# Antibody Fv design against a Rhodobacter capsulatus B12-binding domain

The target is the B12-binding domain of the uncharacterized 20.5 kDa protein in the bchF-crtJ intergenic region of Rhodobacter capsulatus.

Target sequence: GATVLLIVPPGEQHTLGALIVAMELRRRGVSVRIVFAPGLSDLSRLMATTRFDAALITVGSMDRVEICAKLVKTLSSLTKGRMRVAIGGAIVSQRAEALARTGADLVTNDLSLVISEFSLV

Starting Fv, numbered sequentially along each chain: VH: QVQLVQSGAEVKKPGSSVKVSCKASGGSFSESIFSWVRQAPGQGLEYLGEVAVLYGTTNYNKKFKGRVTITADKSTSTAYMELSSLRSEDTAVYYCARGFYSGGPGPSQMSYWGQGTMVTVSS VL: DVVMTQSPLSLPVTLGQPASISCRSSQSLVNSDGITLLNWFQQRPGQSPRRLIYKVSKRSSGVPDRFSGSGSGTDFTLKISRVEAEDVGVYYCMQLSHLPPTFGQGTKLEIK

Predicted structure:
Amino acid sequence: GATVLLIVPPGEQHTLGALIVAMELRRRGVSVRIVFAPGLSDLSRLMATTRFDAALITVGSMDRVEICAKLVKTLSSLTKGRMRVAIGGAIVSQRAEALARTGADLVTNDLSLVISEFSLV
Amino acid sequence: QVQLVQSGAEVKKPGSSVKVSCKASGGSFSESIFSWVRQAPGQGLEYLGEVAVLYGTTNYNKKFKGRVTITADKSTSTAYMELSSLRSEDTAVYYCARGFYSGGPGPSQMSYWGQGTMVTVSS
Amino acid sequence: DVVMTQSPLSLPVTLGQPASISCRSSQSLVNSDGITLLNWFQQRPGQSPRRLIYKVSKRSSGVPDRFSGSGSGTDFTLKISRVEAEDVGVYYCMQLSHLPPTFGQGTKLEIK
């Protein structure tokens, strides 16, 4: 199956929530690599050493729109826009439009939608 | 899997109203944006408007001058479009289209489409 | 409203040959966030439209890789590298960078 990079942004404290997302993706047949608070050099190394089919940025309820925008832009730059990027988490119900402005390909809490839209299984 | 099933064909008289339903399955209904697009016989596609379910916000094509009302009912996972003061020029197939938050603000990306509803306006 | 102009309006193609459809907008489709929102749809005879391409060049799930989109600013292209019988239908571009969203007039693709 597909391999997804699951990103927990810098400053985010919802470690258990991220692990639950990873377990649910794995249960549905998706291979998941989790990275916590990655910087540019971390992402660059990951992209150079592992082929990821997509990235998912998971955020709690805290307003992380600017951090998400930076991550989306960095992933786009490193992959020349080829990687599909989704944003999920509790923030979605309050900030979906702002998160869409980051350029993310999908903003949703529905993991089934992520899987189908990105052809991950 | 995302599916959209629309209500059946309707024949209407000029001056009346029509309300077309669009029942959605799959995906998060609350995270959806439902758009309505029509196609007159032998013609192209024309946007009517949309509703963003999460916020309850709507956008309408000003061409229709307030004749279009678009709503969503979370309890039945159904979107609706009502077109009032019908004219013969409103004869068309009416499609609902469903999008999700993606790639920027504004109107739905229209990722998934219903089967269409023929509305015929004649005396 | 942004006017979307497609060419050609009728496109007969020999099976297995490439096809190219042009779409031009009356104003730039780069929005205030720097994003270009241009989609392509296919409508097979008797069917509802189906999204092929979003954000200029990204293929929707299940769309064959013989379909590709490109372009920037006001000038956009949908290409089919090798036309198959199932590709018969009408192709529409749509911009969603400006309200209201507007469609091109359609390009009817037929097999010679």

All structures and binding effects described here are computed predictions, not experimental measurements.

## 1. Heavy I33A

Heavy I33, in CDR-H1, has no stable contact with the target. With I33A, the predicted interaction is undisturbed, and the starting design remains the parent, the best design so far.

Alanine makes no lasting contact either. A few contacts shift elsewhere, but the bulk of the isoleucine appears dispensable.

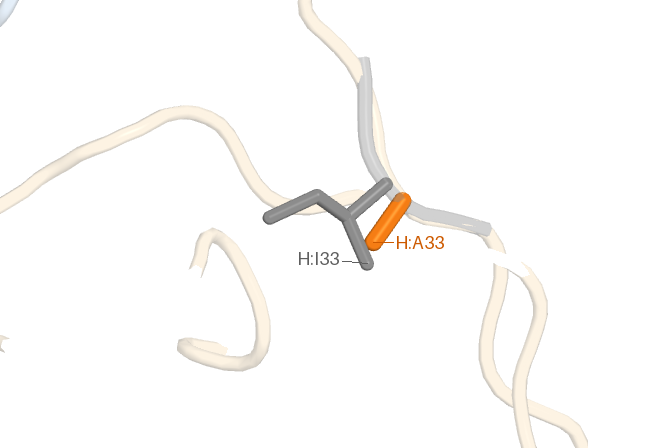
Heavy I33A, with the old side chain in gray and the new one in orange; target residues, blue in close-ups, are too distant to appear here. Each close-up shows one of several predicted models, with close polar atoms joined by dashes; the text counts only contacts that most of the models share.

## 2. Light S97T

This replacement adds a methyl group to light S97, a CDR-L3 residue that does not engage the target. Carrying S97T, the Fv is predicted to bind more weakly than the parent, so serine stays.

Threonine also stays off the target, while the salt bridge from light R51 to target E117 disappears. An indirect effect on loop positioning is possible, but nothing at position 97 itself explains the loss.

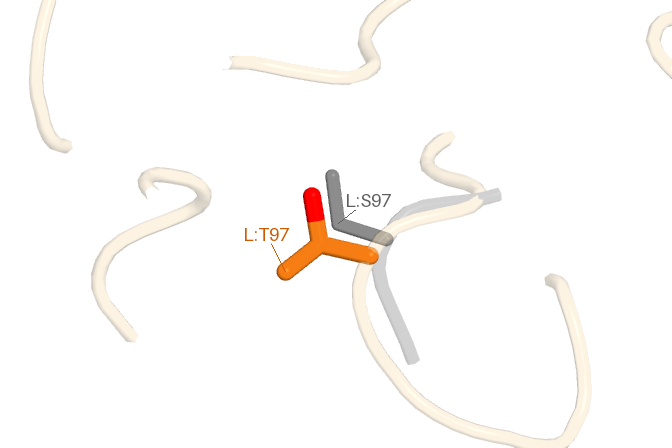
Light S97T, with no target residue near enough to be drawn.

## 3. Heavy Y101W

Heavy Y101, in CDR-H3, lies against target A96, E97 and V107, and its backbone hydrogen-bonds to that of V107. The computed verdict on Y101W is greatly reduced binding, and the variant is dropped.

Tryptophan keeps the same partners and the backbone bond, so the contacts alone do not explain the result. Its larger ring system may fit poorly between the target's helix and strand.

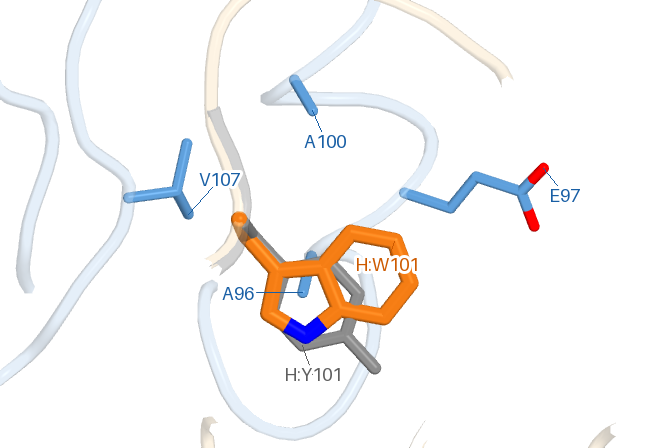
Heavy Y101W beside target A96, E97, A100 and V107.

## 4. Heavy A52S + light K58R

Heavy A52, in CDR-H2, has no persistent target contact, while light K58, in CDR-L2, rests against target D105 and forms a salt bridge with it. With both replacements, the modelled interaction is about as strong as before, and neither is kept.

Heavy S52 finds no partner. Light R58 retains the salt bridge and hydrogen-bonds to the backbone of target G81, R82 and M83, but it also approaches the positive target R84. Repulsion may offset the added bonds.

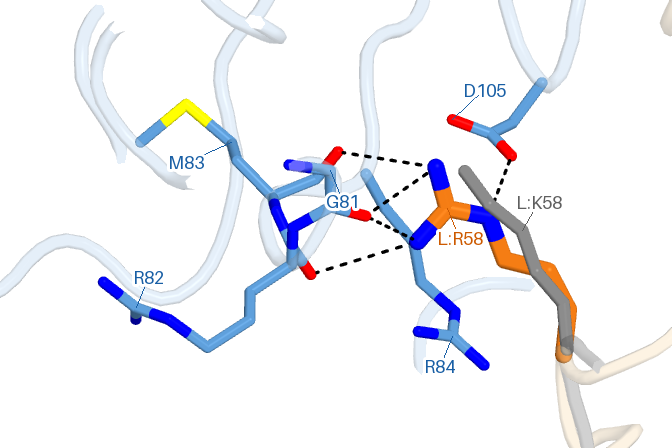
Light K58R with target G81, R82, M83, R84 and D105.

## 5. Heavy P107R + light K58R

Heavy P107, in CDR-H3, makes no lasting target contact, and light K58 pairs with target D105. Carrying P107R + K58R, the Fv is predicted to be a stronger binder and becomes the new parent.

Light R58 again reaches the backbone of target G81, R82 and M83, close to R84, and holds D105. Heavy R107 has no stable partner. It might alter the loop's flexibility or contribute charge at a distance, but this variant alone cannot divide the credit.

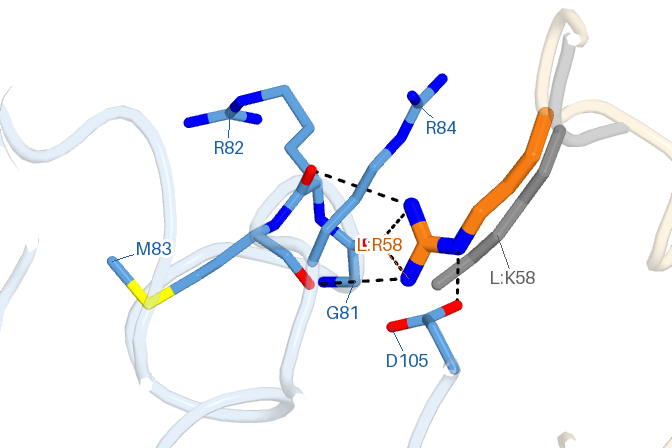
Light K58R near target G81 to R84 and D105.

## 6. Light R58K

This replacement restores lysine where light R58 contacts target D105 and the backbone of G81 to M83. The predicted verdict on R58K is essentially unchanged binding, and the parent keeps arginine.

Lysine holds the salt bridge and gives up the backbone bonds, which therefore seem to add little. This variant differs from the start only by heavy P107R, pointing to that replacement as the source of the preceding gain, although no direct contact explains it.

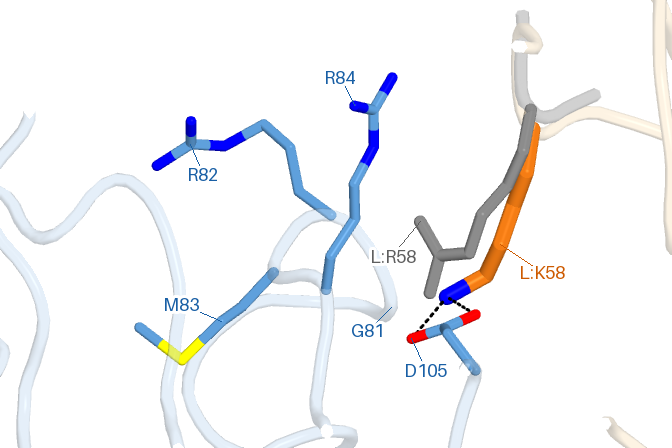
Light R58K with target G81, R82, M83, R84 and D105.

## 7. Heavy S28L

Heavy S28, in CDR-H1, hydrogen-bonds through its backbone to target D110. Due to S28L, the predicted interaction is slightly reinforced, and leucine passes into the parent.

In place of that bond, leucine lies against target N109 and D110, and heavy Y55 gains a hydrogen bond to the backbone of target E97. The longer side chain probably covers a little more of the target's loop.

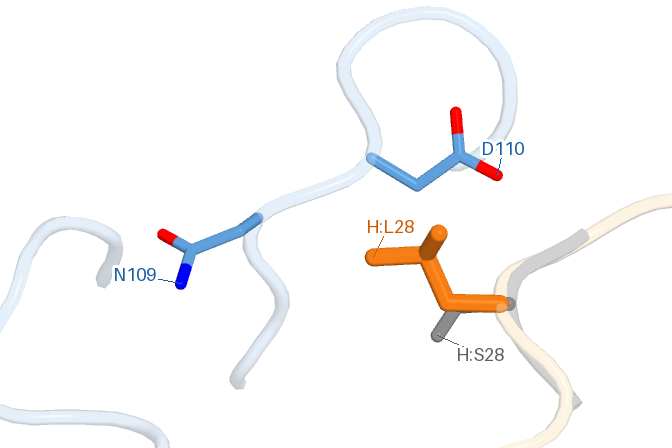
Heavy S28L next to target N109 and D110.

## 8. Heavy Y101T + S102M

Heavy Y101 contacts target A96, E97 and V107, and its CDR-H3 neighbor S102 hydrogen-bonds to the backbone of target D105. Carrying Y101T + S102M, the Fv is expected to bind far more weakly than the parent, and both are discarded.

Threonine keeps the backbone bond to target V107 and touches L106 and V107, but no longer reaches the helix residues A96 and E97. Methionine meets target A100 and lacks serine's hydrogen bond. Heavy G103 and G104 also lose their backbone bonds to target A104 and A100. The loop seems partly unseated, though neither replacement can be singled out.

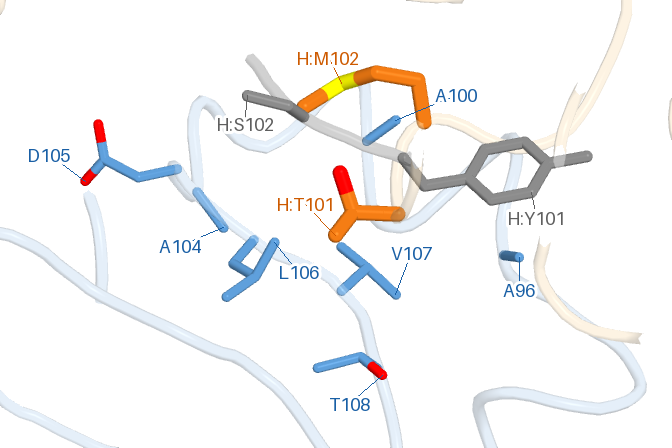
Heavy Y101T + S102M among target A96, A100 and A104 to T108.

## 9. Heavy L28S + S102A

Heavy L28 covers target N109 and D110, while heavy S102 bonds to the backbone of target D105. The modelled verdict on L28S + S102A is reduced binding, so the parent stands.

Heavy S28 only grazes target D110, and heavy A102 sits loosely by target A100, A104, D105 and L106. The pair gives up both leucine's coverage and serine's hydroxyl, and either loss could contribute.

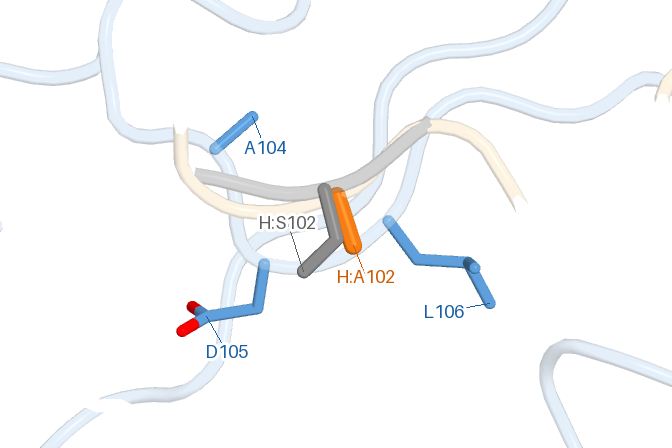
Heavy S102A with target A104, D105 and L106.

## 10. Heavy L54Q

Heavy L54, in CDR-H2, leans on target S93. With L54Q, the computed interaction is much the same, and leucine is retained.

Glutamine preserves that contact and adds hydrogen bonds to the backbone of target V92 and S93. These may only repay the cost of taking its amide out of water.

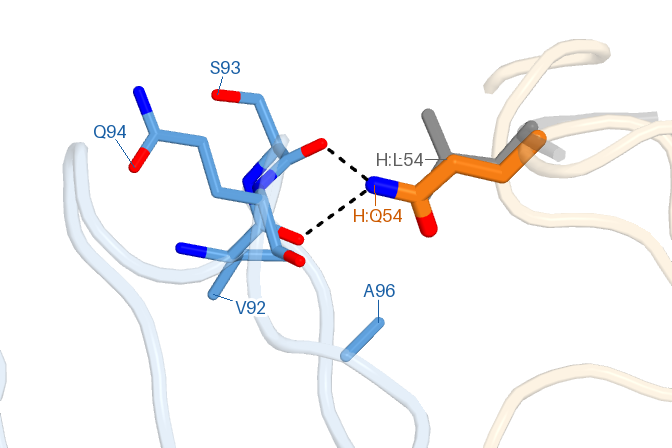
Heavy L54Q beside target V92, S93, Q94 and A96.

## 11. Heavy L28N

Heavy L28, which rests on target N109 and D110, becomes a polar residue of similar shape. Carrying L28N, the Fv is predicted to bind about as well as the parent, which keeps leucine.

Asparagine trades the packing for a hydrogen bond from its backbone to target D110, as the original serine had. A hydrophobic side chain thus seems optional here, consistent with leucine's narrow advantage over serine.

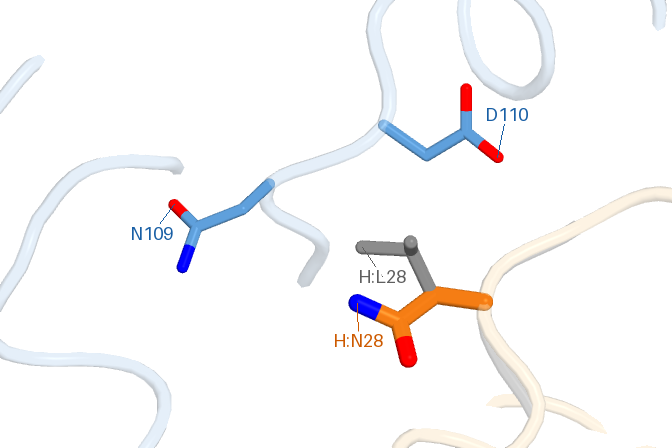
Heavy L28N next to target N109 and D110.

## 12. Heavy E31P + Y101L

Heavy E31, in CDR-H1, sits against target T108 and hydrogen-bonds to it and to the backbone of N109. Heavy Y101 spans target A96, E97 and V107. The predicted verdict on E31P + Y101L is sharply reduced binding, and the variant is set aside.

The Fv can no longer be placed reliably on the target, so new contacts cannot be assigned. Proline removes the carboxylate and constrains the backbone, while leucine removes the aromatic ring. Either or both could be responsible.

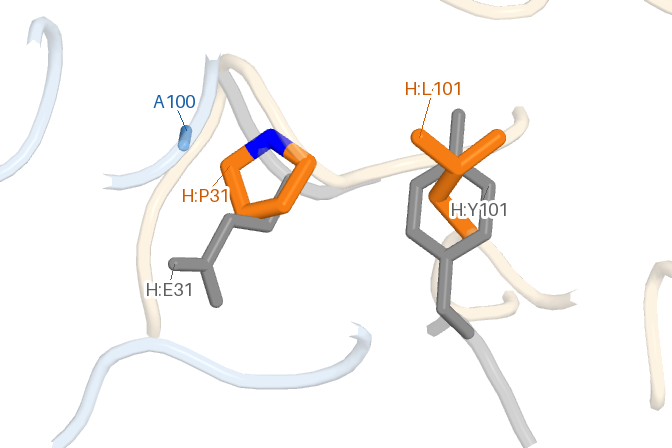
Heavy E31P + Y101L near target A100, with the old binder laid onto the new pose.

## 13. Heavy S102I

Heavy S102, bonded to the backbone of target D105, is here replaced on its own. Due to S102I, the modelled interaction is undermined, and serine stays.

Isoleucine touches target L106 and E117 but loses the hydrogen bond. Heavy G103 switches its backbone bond from target A104 to D105, and heavy G104 releases target A100. A new salt bridge between heavy R107 and target E97 does not make up the difference. As in the variant containing methionine here, added bulk appears to disturb the loop's backbone pairing.

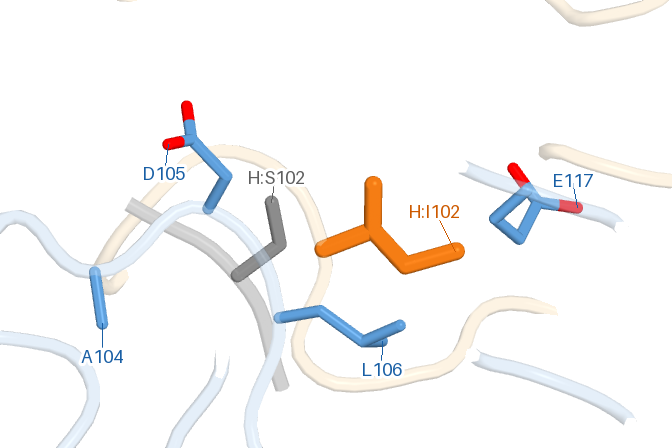
Heavy S102I with target A104, D105, L106 and E117.

## 14. Light I35F

Light I35, in CDR-L1, lies along target R101 in the parent. Carrying I35F, the Fv is expected to bind much like the parent, and the replacement is not adopted.

Phenylalanine touches both target R101 and G103, while the salt bridge from light K55 to target D105 is among the contacts lost elsewhere. The ring seems to fit, with gains and losses roughly cancelling.

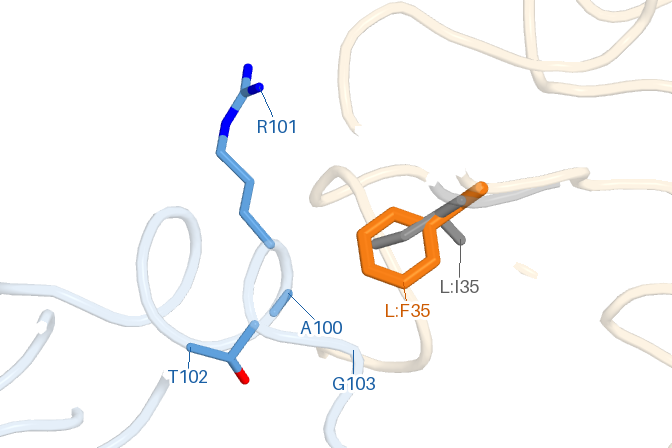
Light I35F beside target A100, R101, T102 and G103.

## 15. Light R58K

In the parent that now includes heavy L28, light R58 bonds to the backbone of target G81 and M83, lies against R84 and pairs with D105. The computed verdict on R58K is little change in binding, so arginine remains.

Lysine reaches the same backbone groups and keeps the salt bridge. Either positive side chain appears to suit this site.

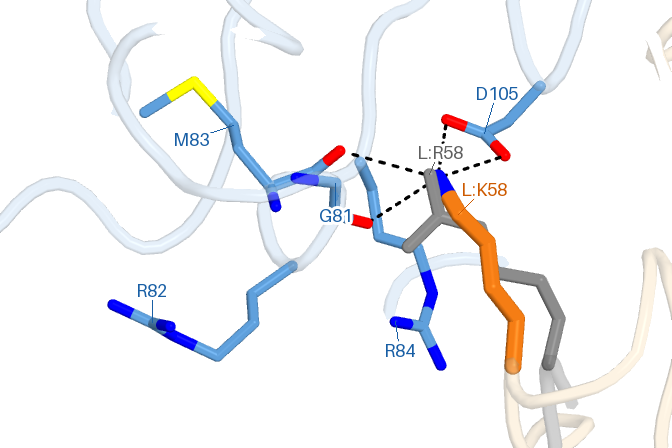
Light R58K near target G81 to R84 and D105.

## 16. Heavy S102A + light R58K

Both old residues engage target D105, heavy S102 at its backbone and light R58 at its carboxylate, and R58 also contacts target G81, M83 and R84. With S102A + R58K, the predicted interaction is largely undisturbed, and the parent is unchanged.

Alanine only brushes the target, and lysine keeps the salt bridge. Since R58K alone is neutral, the serine hydroxyl looks dispensable, and small size probably matters more at heavy 102. The loss in variant 9 may therefore owe something to heavy L28S or to the combination.

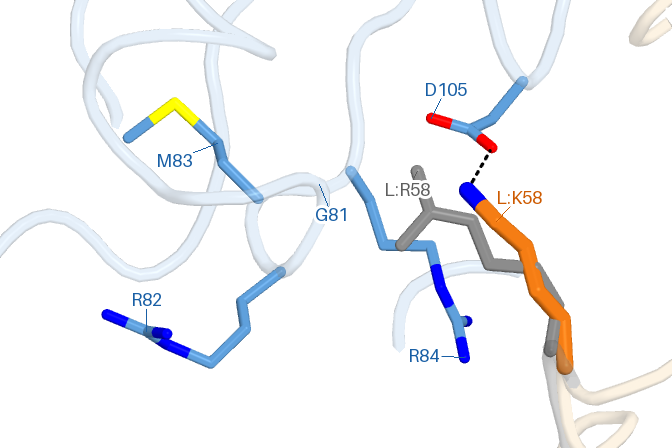
Light R58K alongside target G81, R82, M83, R84 and D105.

## 17. Heavy G27Y

Heavy G27, in CDR-H1, has only a glancing contact with target D110. Due to G27Y, the modelled interaction is slightly reinforced, and this variant becomes the parent.

Tyrosine lies across target D110, S112 and L113 and hydrogen-bonds to S116, while the backbone of heavy L28 gains a bond to target D110. The ring likely helps by extending the interface onto helix surface that glycine cannot reach.

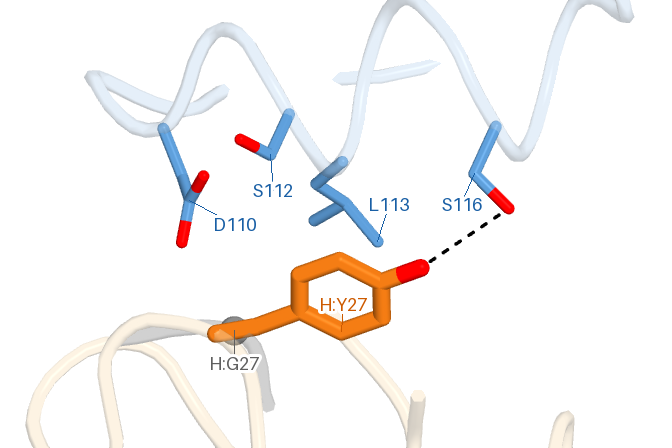
Heavy G27Y with target D110, S112, L113 and S116.

## 18. Light R58K

With heavy Y27 in place, light R58 pairs with target D105 and bonds to the backbone of G81, R82 and M83, close to R84. Carrying R58K, the Fv is predicted to be about as strong a binder as the parent, which is retained.

Lysine bonds to the backbone of target G81 and stays paired with D105. That salt bridge persists with both residues and probably matters more than the variable backbone bonds.

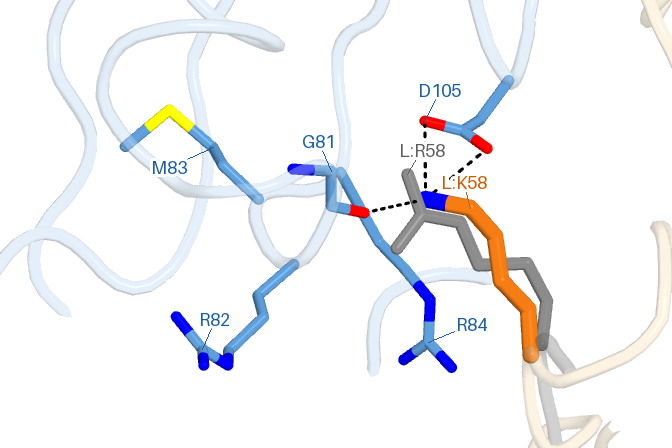
Light R58K among target G81 to R84 and D105.

## The final design and what the target favors

The best design is variant 17, which carries heavy G27Y + S28L + P107R and light K58R. It is predicted to bind far better than the start, with a confidently modelled interface.

Final Fv: VH: QVQLVQSGAEVKKPGSSVKVSCKASGYLFSESIFSWVRQAPGQGLEYLGEVAVLYGTTNYNKKFKGRVTITADKSTSTAYMELSSLRSEDTAVYYCARGFYSGGPGRSQMSYWGQGTMVTVSS VL: DVVMTQSPLSLPVTLGQPASISCRSSQSLVNSDGITLLNWFQQRPGQSPRRLIYKVSRRSSGVPDRFSGSGSGTDFTLKISRVEAEDVGVYYCMQLSHLPPTFGQGTKLEIK

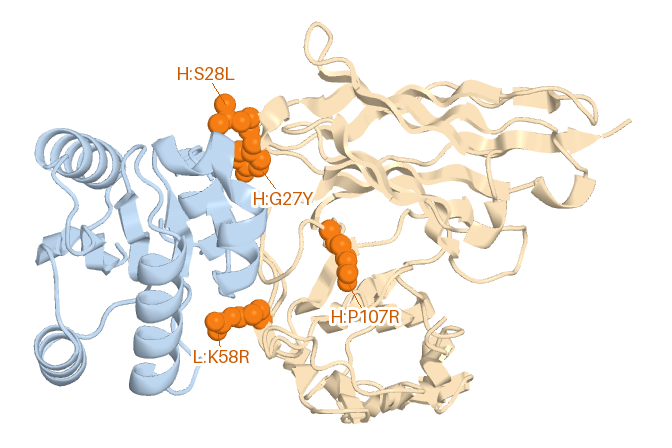
The whole final complex, with the target in pale blue, the binder in pale orange and side chains that differ from the start as orange spheres.

The predictions favor a CDR-H3 that fits closely between the target's helix around A96 and its strand around V107. Tyrosine is preferred at heavy 101: tryptophan is strongly disfavored, as are the double replacements containing threonine or leucine. Heavy 102 suits a small residue such as serine or alanine. Bulk there is best avoided, probably because it disturbs the backbone bonds from heavy G103 and G104 to target A104 and A100. Arginine is favored over proline at heavy 107, for reasons the contacts leave open.

In CDR-H1, the predictions modestly favor tyrosine at heavy 27 and leucine at heavy 28, where asparagine does about as well. Heavy E31 bonds to target T108 and N109 and is prudent to keep, although it is never replaced alone.

On the light chain, lysine and arginine serve equally at position 58, opposite target D105. The final model also pairs light K55 with target D105, light R51 with target E117 and light D33 with target R101, though these positions are untested. Threonine at light 97 is disfavored despite making no steady contact. Extra contacts from heavy 54 or light 35 bring no predicted gain, so preserving the CDR-H3 fit comes first, followed by extending CDR-H1 over the target's surface.